Researcher: The target is UPF0102 protein GAU_1918 from Gemmatimonadota: MTRARQELGLLGERIAARWLIREGWQLVAHRFRHGHRDIDLIMQREQEVAFVEVKARRGEAFGSPVEAVHARKRRELVRSAKVWVDRHGTEGLEYRFDVLGILIDGQNVRVRHIEGAFQLS

The starting minibinder is: MAKLAFKVGGKWYFVTVDGPITVGDYVDLVALLYIIVVSEGASPEDLLELYEEALKVLEEFRKENPEEVTEEKYNSAKKSIYEQYQEYVARQ

Predicted complex (target, then binder):
Amino acid sequence: MTRARQELGLLGERIAARWLIREGWQLVAHRFRHGHRDIDLIMQREQEVAFVEVKARRGEAFGSPVEAVHARKRRELVRSAKVWVDRHGTEGLEYRFDVLGILIDGQNVRVRHIEGAFQLS
Amino acid sequence: MAKLAFKVGGKWYFVTVDGPITVGDYVDLVALLYIIVVSEGASPEDLLELYEEALKVLEEFRKENPEEVTEEKYNSAKKSIYEQYQEYVARQ
């Protein structure tokens, strides 16, 4: 991973965390790891837990940031989330996956937060 | 929705964020622009211009968002923006 990609990831993670904290969420974990997989942010508000993936892409704008989280990555995220749920989950919690996308198309930069982009199962 | 525009090296860079942003987000968006302009071959003069634009746009952001951009946050952001400039120039 290049220095630029690492820096974009960190910036996106900070933006996502601030956004969610302003909305009443608490940061539970940053870069939760299980094996070679990680979840960028785990946030909780009351009975709701959000697993957040930050995705930065360069190139032509192709649909939403959800489309940038392709099937393999989604499966990896779900597996890591299930480990977290097994370790820390309690009855009554509801889980969702969010995506924060940073889309760079020439001189145009778009930052979008997609709530509930996909589900745990 | 926040929309920000920065003129660097004769080009306009537009940043669109779906929702309101904090001062901290603004500082991080400036860092993102440094990454972009460097990847496009920015000269030291372009990096200085981005620094100057970032201060100008911060002042505009402050005027439009006085509740978010307190005096303390404004001063902290100016310091962070200068440190970003120093960091990217040092990498050249």
């Amino acid at each position: 991973m290049t220095r630029a990609r690492q820096e974009l990831g960190l910036l996106g993670e900070r933006i996502a965390a601030r956004w969610l904290i302003r909305e009443g969420w608490q940061l539970v974990a940053h870069r939760f790891r299980h094996g070679h997989r990680d979840i960028d942010l785990i946030m909780q508000r009351e009975q709701e837990v959000a697993f957040v993936e930050v995705k930065a892409r360069r190139g032509e704008a192709f649909g939403s940031p959800v489309e940038a989280v392709h099937a393999r990555k989604r499966r990896e995220l779900v597996r890591s989330a299930k480990v977290w749920v097994d370790r820390h989950g309690t009855e009554g919690l509801e889980y969702r996956f969010d995506v924060l996308g940073i889309l760079i198309d020439g001189q145009n930069v778009r930052v979008r937060h997609i709530e509930g982009a996909f589900q745990l199962s | 929705m926040a929309k920000l525009a920065f003129k660097v090296g004769g080009k306009w860079y537009f940043v669109t964020v779906d929702g309101p942003i904090t001062v901290g987000d603004y500082v991080d968006l400036v860092a993102l622009l440094y990454i972009i302009v460097v990847s496009e071959g920015a000269s030291p003069e372009d990096l200085l211009e981005l620094y100057e634009e970032a201060l100008k746009v911060l002042e505009e952001f402050r005027k439009e968002n006085p509740e978010e951009v307190t005096e303390e946050k404004y001063n902290s952001a100016k310091k962070s923006i200068y440190e970003q400039y120093q960091e990217y120039v040092a990498r050249q």

Modeller: Every structure and effect here is a computational prediction, without experimental confirmation.

Researcher: Assuming the binder's F14G variant were built, would it be expected to beat the starting design?

Modeller: Probably not; it falls far short, with no reliable binding pose. Binder Phe14, in strand 2, forms backbone hydrogen bonds with target Gln107 and Val109. Glycine can make those too, but its flexibility may unsettle the strand.

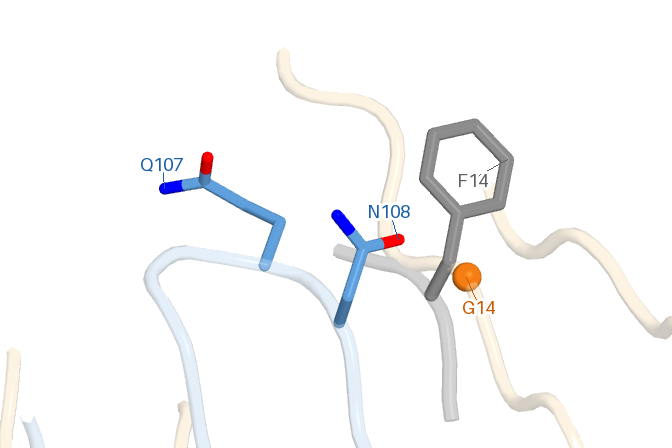
F14G near target Gln107 and Asn108, with the old side chain gray, the new one orange and target residues blue. The close-ups each come from a single predicted structure, whose polar contacts are dashed; the description keeps to bonds found in a majority of the models.

Researcher: Is D25R something I'd regret ordering, going by predicted binding?

Modeller: Probably; binding gets worse. Binder Asp25, in helix 1, forms salt bridges with target Arg18 and Arg22. Arginine instead reaches target Trp19 and Glu23, and nearby backbone hydrogen bonds to both target arginines disappear. A positive charge seems ill suited to this positive patch.

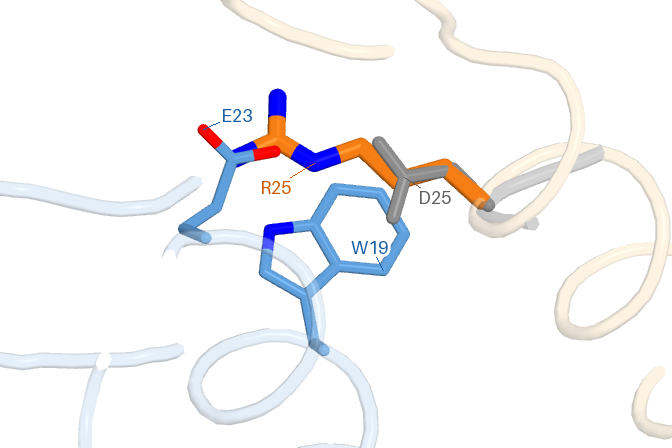
D25R with target Trp19 and Glu23, the old binder overlaid on the new pose.

Researcher: Rate F14V+L29R+R91Q as positive, negative or null for predicted affinity.

Modeller: Strongly negative, most likely, and no dependable pose emerges. Besides altering the pairing strand, this puts a charge at binder position 29, beside hydrophobic target Ile15 and Val111, and removes binder Arg91's salt bridge to target Glu7. Any of these could be responsible.

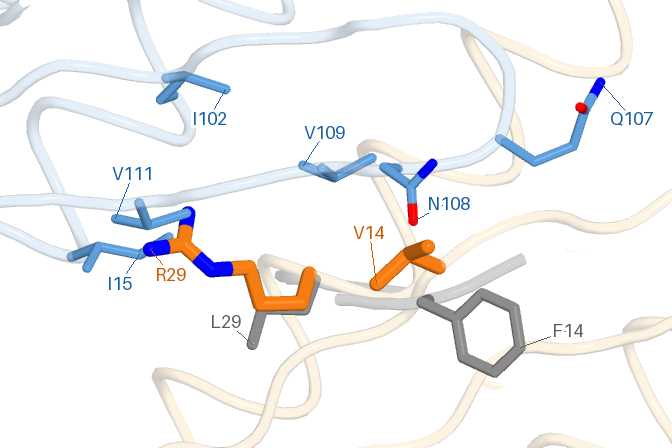
F14V+L29R overlaid on the earlier pose, with target Ile15, Ile102, Val109 and Val111.

Researcher: Is D28E likely to harm binding?

Modeller: Yes, it is predicted to be very harmful. Like Asp28 in the binder's helix 1, glutamate bridges to target Arg14 and Arg18, but it loses target Ile15, while binder Leu32 loses target Leu8. Despite new contacts elsewhere, the extra methylene may disturb how the helix sits.

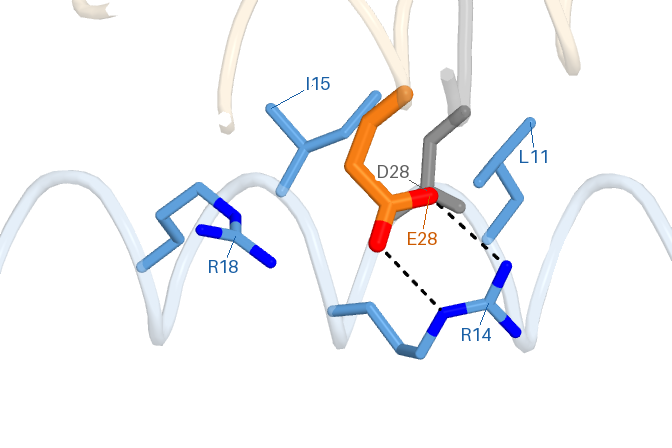
D28E with target Leu11, Arg14, Ile15 and Arg18.

Researcher: Is it true that F14N+G24E would leave modelled binding unaffected?

Modeller: No, it would rise, making this the current lead. Binder Asn14 keeps the strand pairing and adds a hydrogen bond to target Asn108. Binder Glu24 rests against target Arg18, replacing glycine's backbone hydrogen bond. Either mutation could supply the gain.

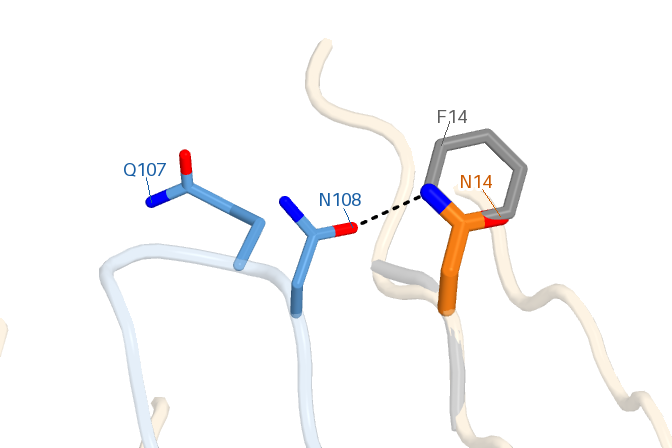
F14N with target Gln107 and Asn108.

Researcher: Does D25E+D28E+R91L enhance predicted binding over the current lead?

Modeller: No, it reduces it sharply. The binder loses the salt bridges from positions 25 and 28 to target Arg14, Arg18 and Arg22, and Leu91 in its helix 3 cannot replace the bridge to target Glu7. D28E was already costly alone.

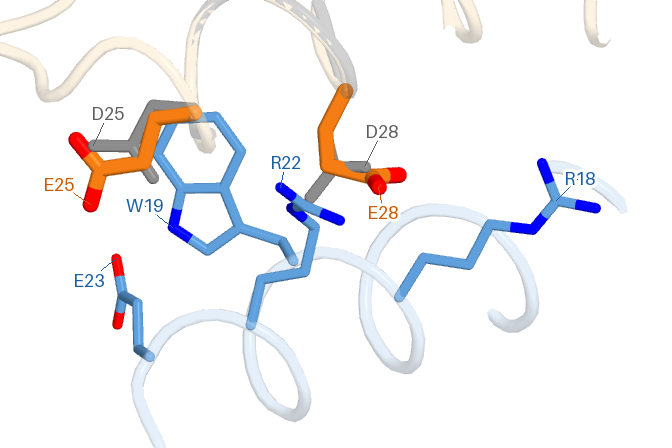
D25E+D28E with target Arg18, Trp19, Arg22 and Glu23, the old binder overlaid on the new pose.

Researcher: If P20V+L29A+R91N were built, should it beat the current lead?

Modeller: Probably not; it is predicted to fall far short, without a trustworthy pose. The binder gives up loop residue Pro20, whose backbone bonds to target Arg22, along with Leu29's packing against target Ile15 and Arg91's salt bridge. Their effects cannot be separated.

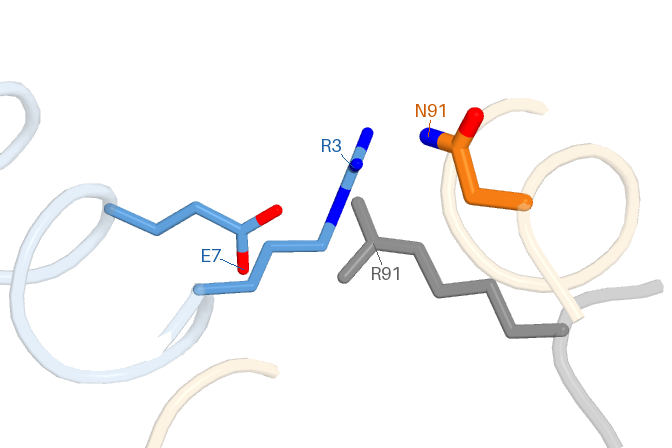
R91N with target Arg3 and Glu7.

Researcher: Would the predictions make me regret ordering I21L+E24K+E40Q?

Modeller: Not really; binding is about unchanged, so the current lead stays. Binder position 21 hardly meets the target either way, and Lys24 still lies against target Arg18. Binder Gln40 trades a salt bridge with target Arg58 for a hydrogen bond to target Gly106's backbone. These positions may be tolerant, or the effects may cancel.

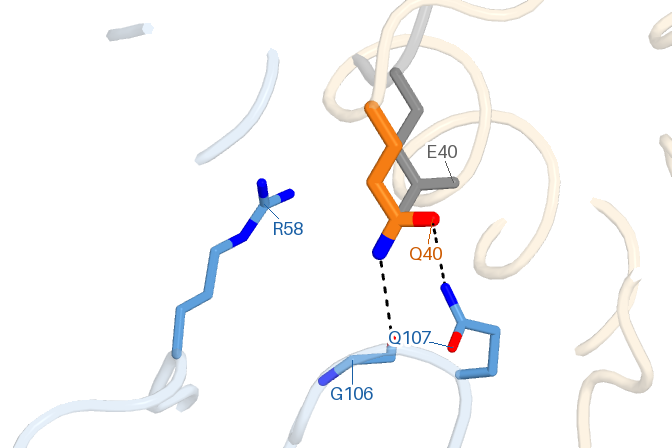
E40Q with target Arg58, Gly106 and Gln107.

Researcher: Rate A31M as positive, negative or null for affinity.

Modeller: Null, by prediction, so it is not kept. Ala31 in the binder's helix 1 touches target Leu11. Methionine also reaches target Glu7, but binder Leu32 loses target Val109, perhaps offsetting that.

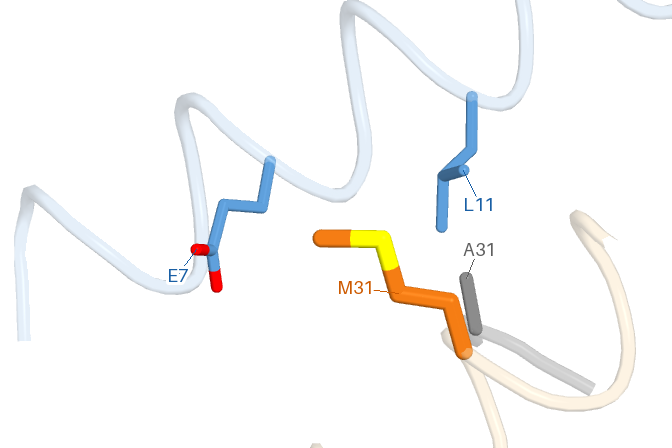
A31M with target Glu7 and Leu11.

Researcher: Is Y13W expected to harm binding?

Modeller: No, it is likely beneficial and joins the current lead. In the binder's strand 2, both rings lie against target Gln107, while contact with target Val109 passes from binder Leu32 to Ile36. The larger ring may cover the target loop better, though the contacts don't clearly explain the gain.

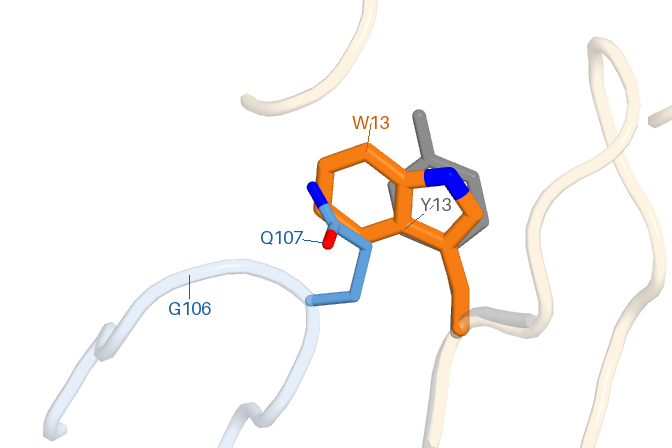
Y13W with target Gly106 and Gln107.

Researcher: Would L29Y+L32F+E40Y leave predicted binding unaffected?

Modeller: No, it would drop. Binder Tyr29 adds target Val111, and binder Phe32 adds target Leu11 and Ile15. Binder Tyr40, however, swaps the salt bridge for contact with target Gly106, and binder Ile36 loses target Val109. The rings may be too bulky together, despite touching more residues.

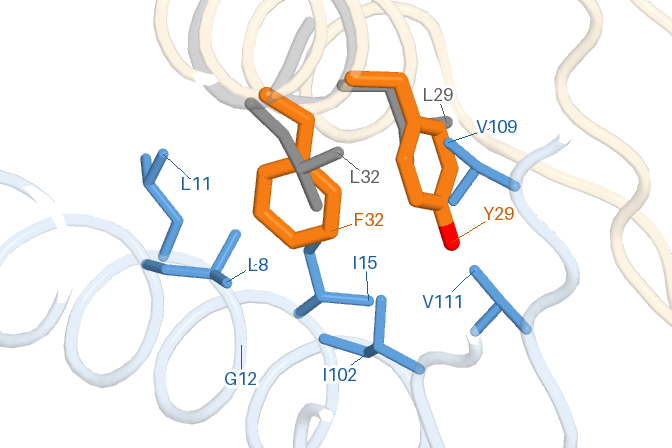
L29Y+L32F with target Leu8, Leu11, Ile15, Ile102, Val109 and Val111.

Researcher: Does L32I enhance modelled binding?

Modeller: Yes, and it is carried forward. Isoleucine in the binder's helix 1 retains leucine's contacts with target Leu8 and Ile102 and adds target Leu11. Branching closer to the backbone probably fits this hydrophobic surface better, with no added bulk.

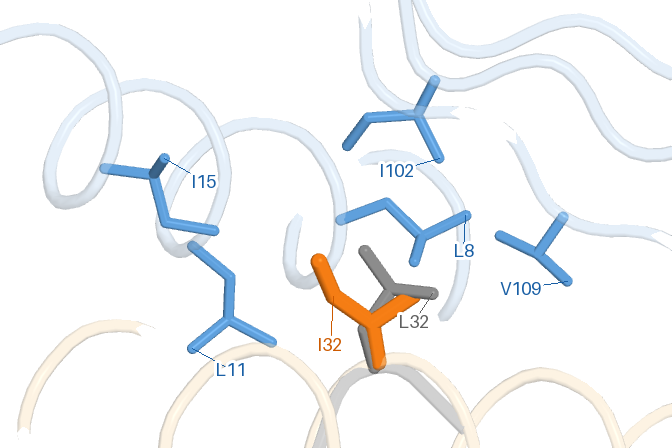
L32I with target Leu8, Leu11, Ile15, Ile102 and Val109.

Researcher: Assuming D25E were built, would you expect it to outbind the current lead?

Modeller: Probably not; it falls short in the prediction. Binder Glu25 keeps the salt bridge to target Arg22 and gains a hydrogen bond to target Trp19, but loses the bridge to target Arg18. Aspartate's shorter reach seems better for engaging both arginines.

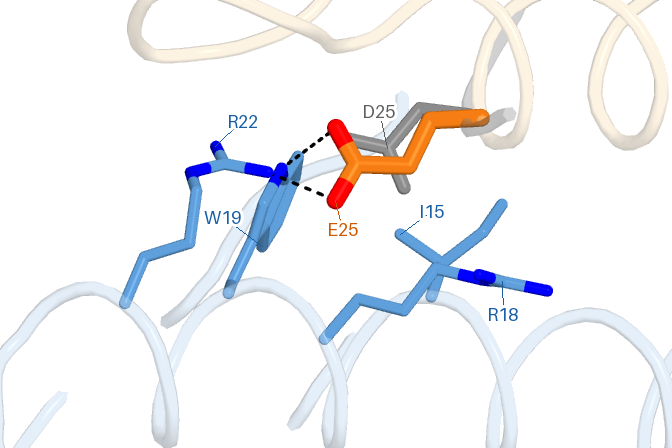
D25E with target Ile15, Arg18, Trp19 and Arg22.

Researcher: Is S39E an order I'd regret, binding-wise?

Modeller: Not really; predicted binding holds level, and the current lead stays. Ser39 in the binder's helix 1 hydrogen-bonds to target Arg58, whereas glutamate rests on target Ala4. That bond appears dispensable.

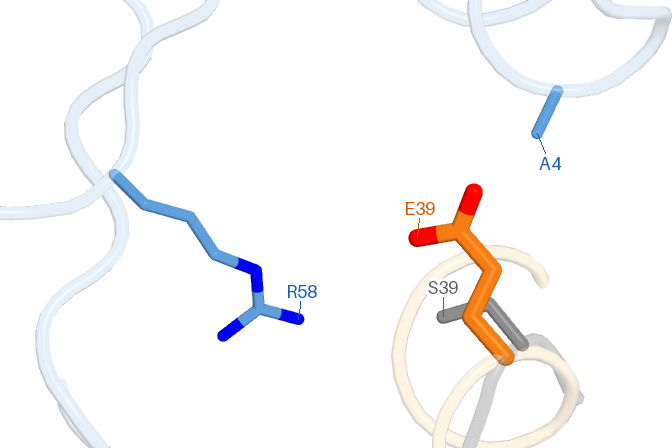
S39E with target Ala4 and Arg58.

Researcher: How does E40L rate for predicted affinity: positive, negative or null?

Modeller: Null, most likely, and it is not adopted. Leucine only grazes target Arg58, which loses both its salt bridge with binder Glu40 and its hydrogen bond with binder Ser39. This polar cluster apparently contributes little.

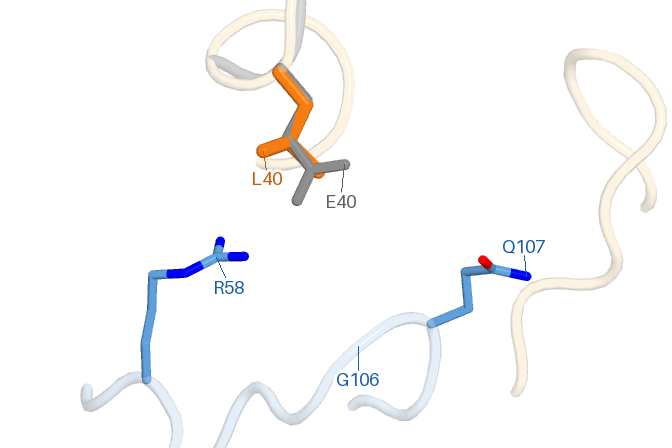
E40L with target Arg58, Gly106 and Gln107.

Researcher: Is L29M+E40N likely to be harmful to binding?

Modeller: Yes, severely so in the prediction, which finds no convincing pose. Since binder position 40 tolerates losing its salt bridge, suspicion falls on replacing binder Leu29 against target Ile15, but neither mutation is tested alone.

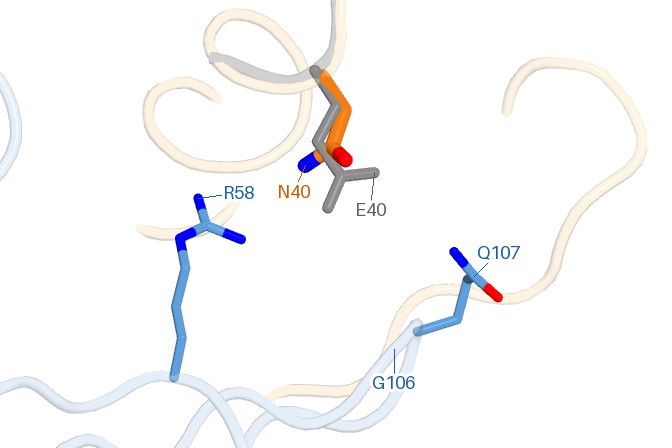
E40N overlaid on the earlier pose, with target Arg58, Gly106 and Gln107.

Researcher: Is it true that W12Q+G19F+E24D would leave computed binding unaffected?

Modeller: No, it would rise, and all three enter the current lead. Gly19 in the binder's loop has no lasting target contact, whereas phenylalanine nestles against target Ile15, Trp19, Leu100, Val111 and His113. Binder position 12 still just brushes target Gln107, and position 24 stays against target Arg18, though without its backbone hydrogen bond. Filling the hydrophobic patch is a plausible cause, but is not isolated.

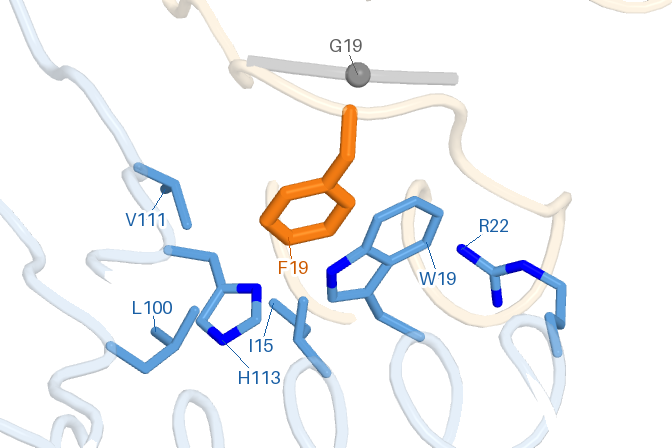
G19F with target Ile15, Trp19, Arg22, Leu100, Val111 and His113.

Researcher: Does F19Y enhance predicted binding?

Modeller: No, it is essentially unaltered, so phenylalanine stays. Binder Tyr19 keeps target Trp19 and Leu100 but loses target Ile15, Val111 and His113. An aromatic ring against the first two may be enough.

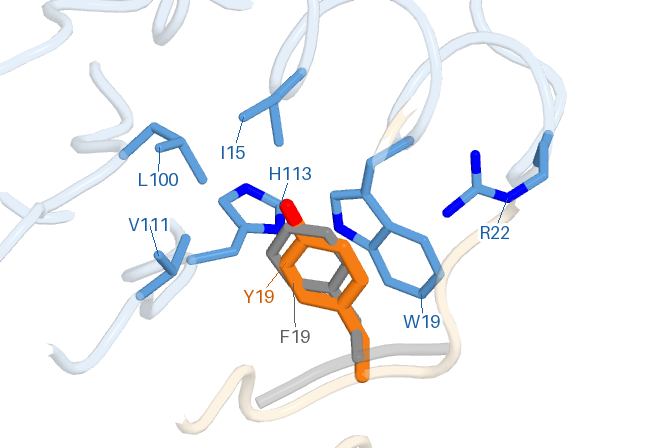
F19Y with target Ile15, Trp19, Arg22, Leu100, Val111 and His113.

Researcher: Which design is best overall?

Modeller: The one carrying W12Q+Y13W+F14N+G19F+G24D+L32I. It is predicted to bind far better than the start, with a confidently modelled interface: MAKLAFKVGGKQWNVTVDFPITVDDYVDLVAILYIIVVSEGASPEDLLELYEEALKVLEEFRKENPEEVTEEKYNSAKKSIYEQYQEYVARQ

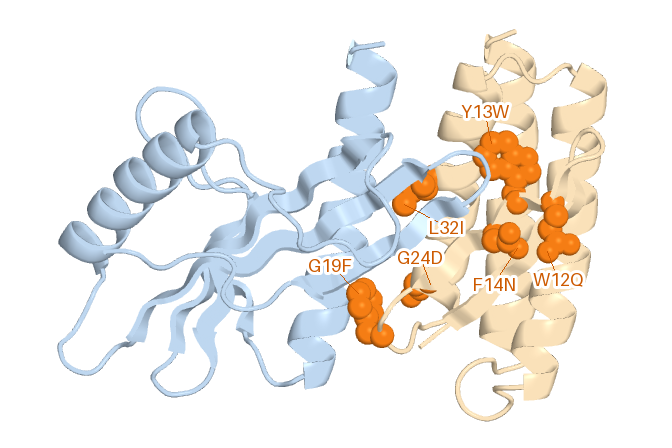
The final complex, with the target pale blue, the binder pale orange and side chains that differ from the start as orange spheres.

Researcher: What does this target want from a binder?

Modeller: The predictions favor a strand that pairs through binder positions 14, 16 and 18 with target Gln107, Val109 and Val111. Tryptophan suits binder position 13, and asparagine suits 14, where glycine should be avoided.

Alongside, they favor a helix with short acids, binder Asp25 and Asp28, facing target Arg14, Arg18 and Arg22. Lengthening either, or reversing the charge at 25, weakens predicted binding. The target's hydrophobic surface around Leu8, Leu11, Ile15 and Ile102 is well served by binder Leu29 and Ile32, while an aromatic at binder position 19 covers target Trp19 and Leu100.

Binder positions 31, 39 and 40 look more forgiving. Binder Leu29 and Arg91 are safest kept, since every variant replacing either fares worse, although always alongside other mutations.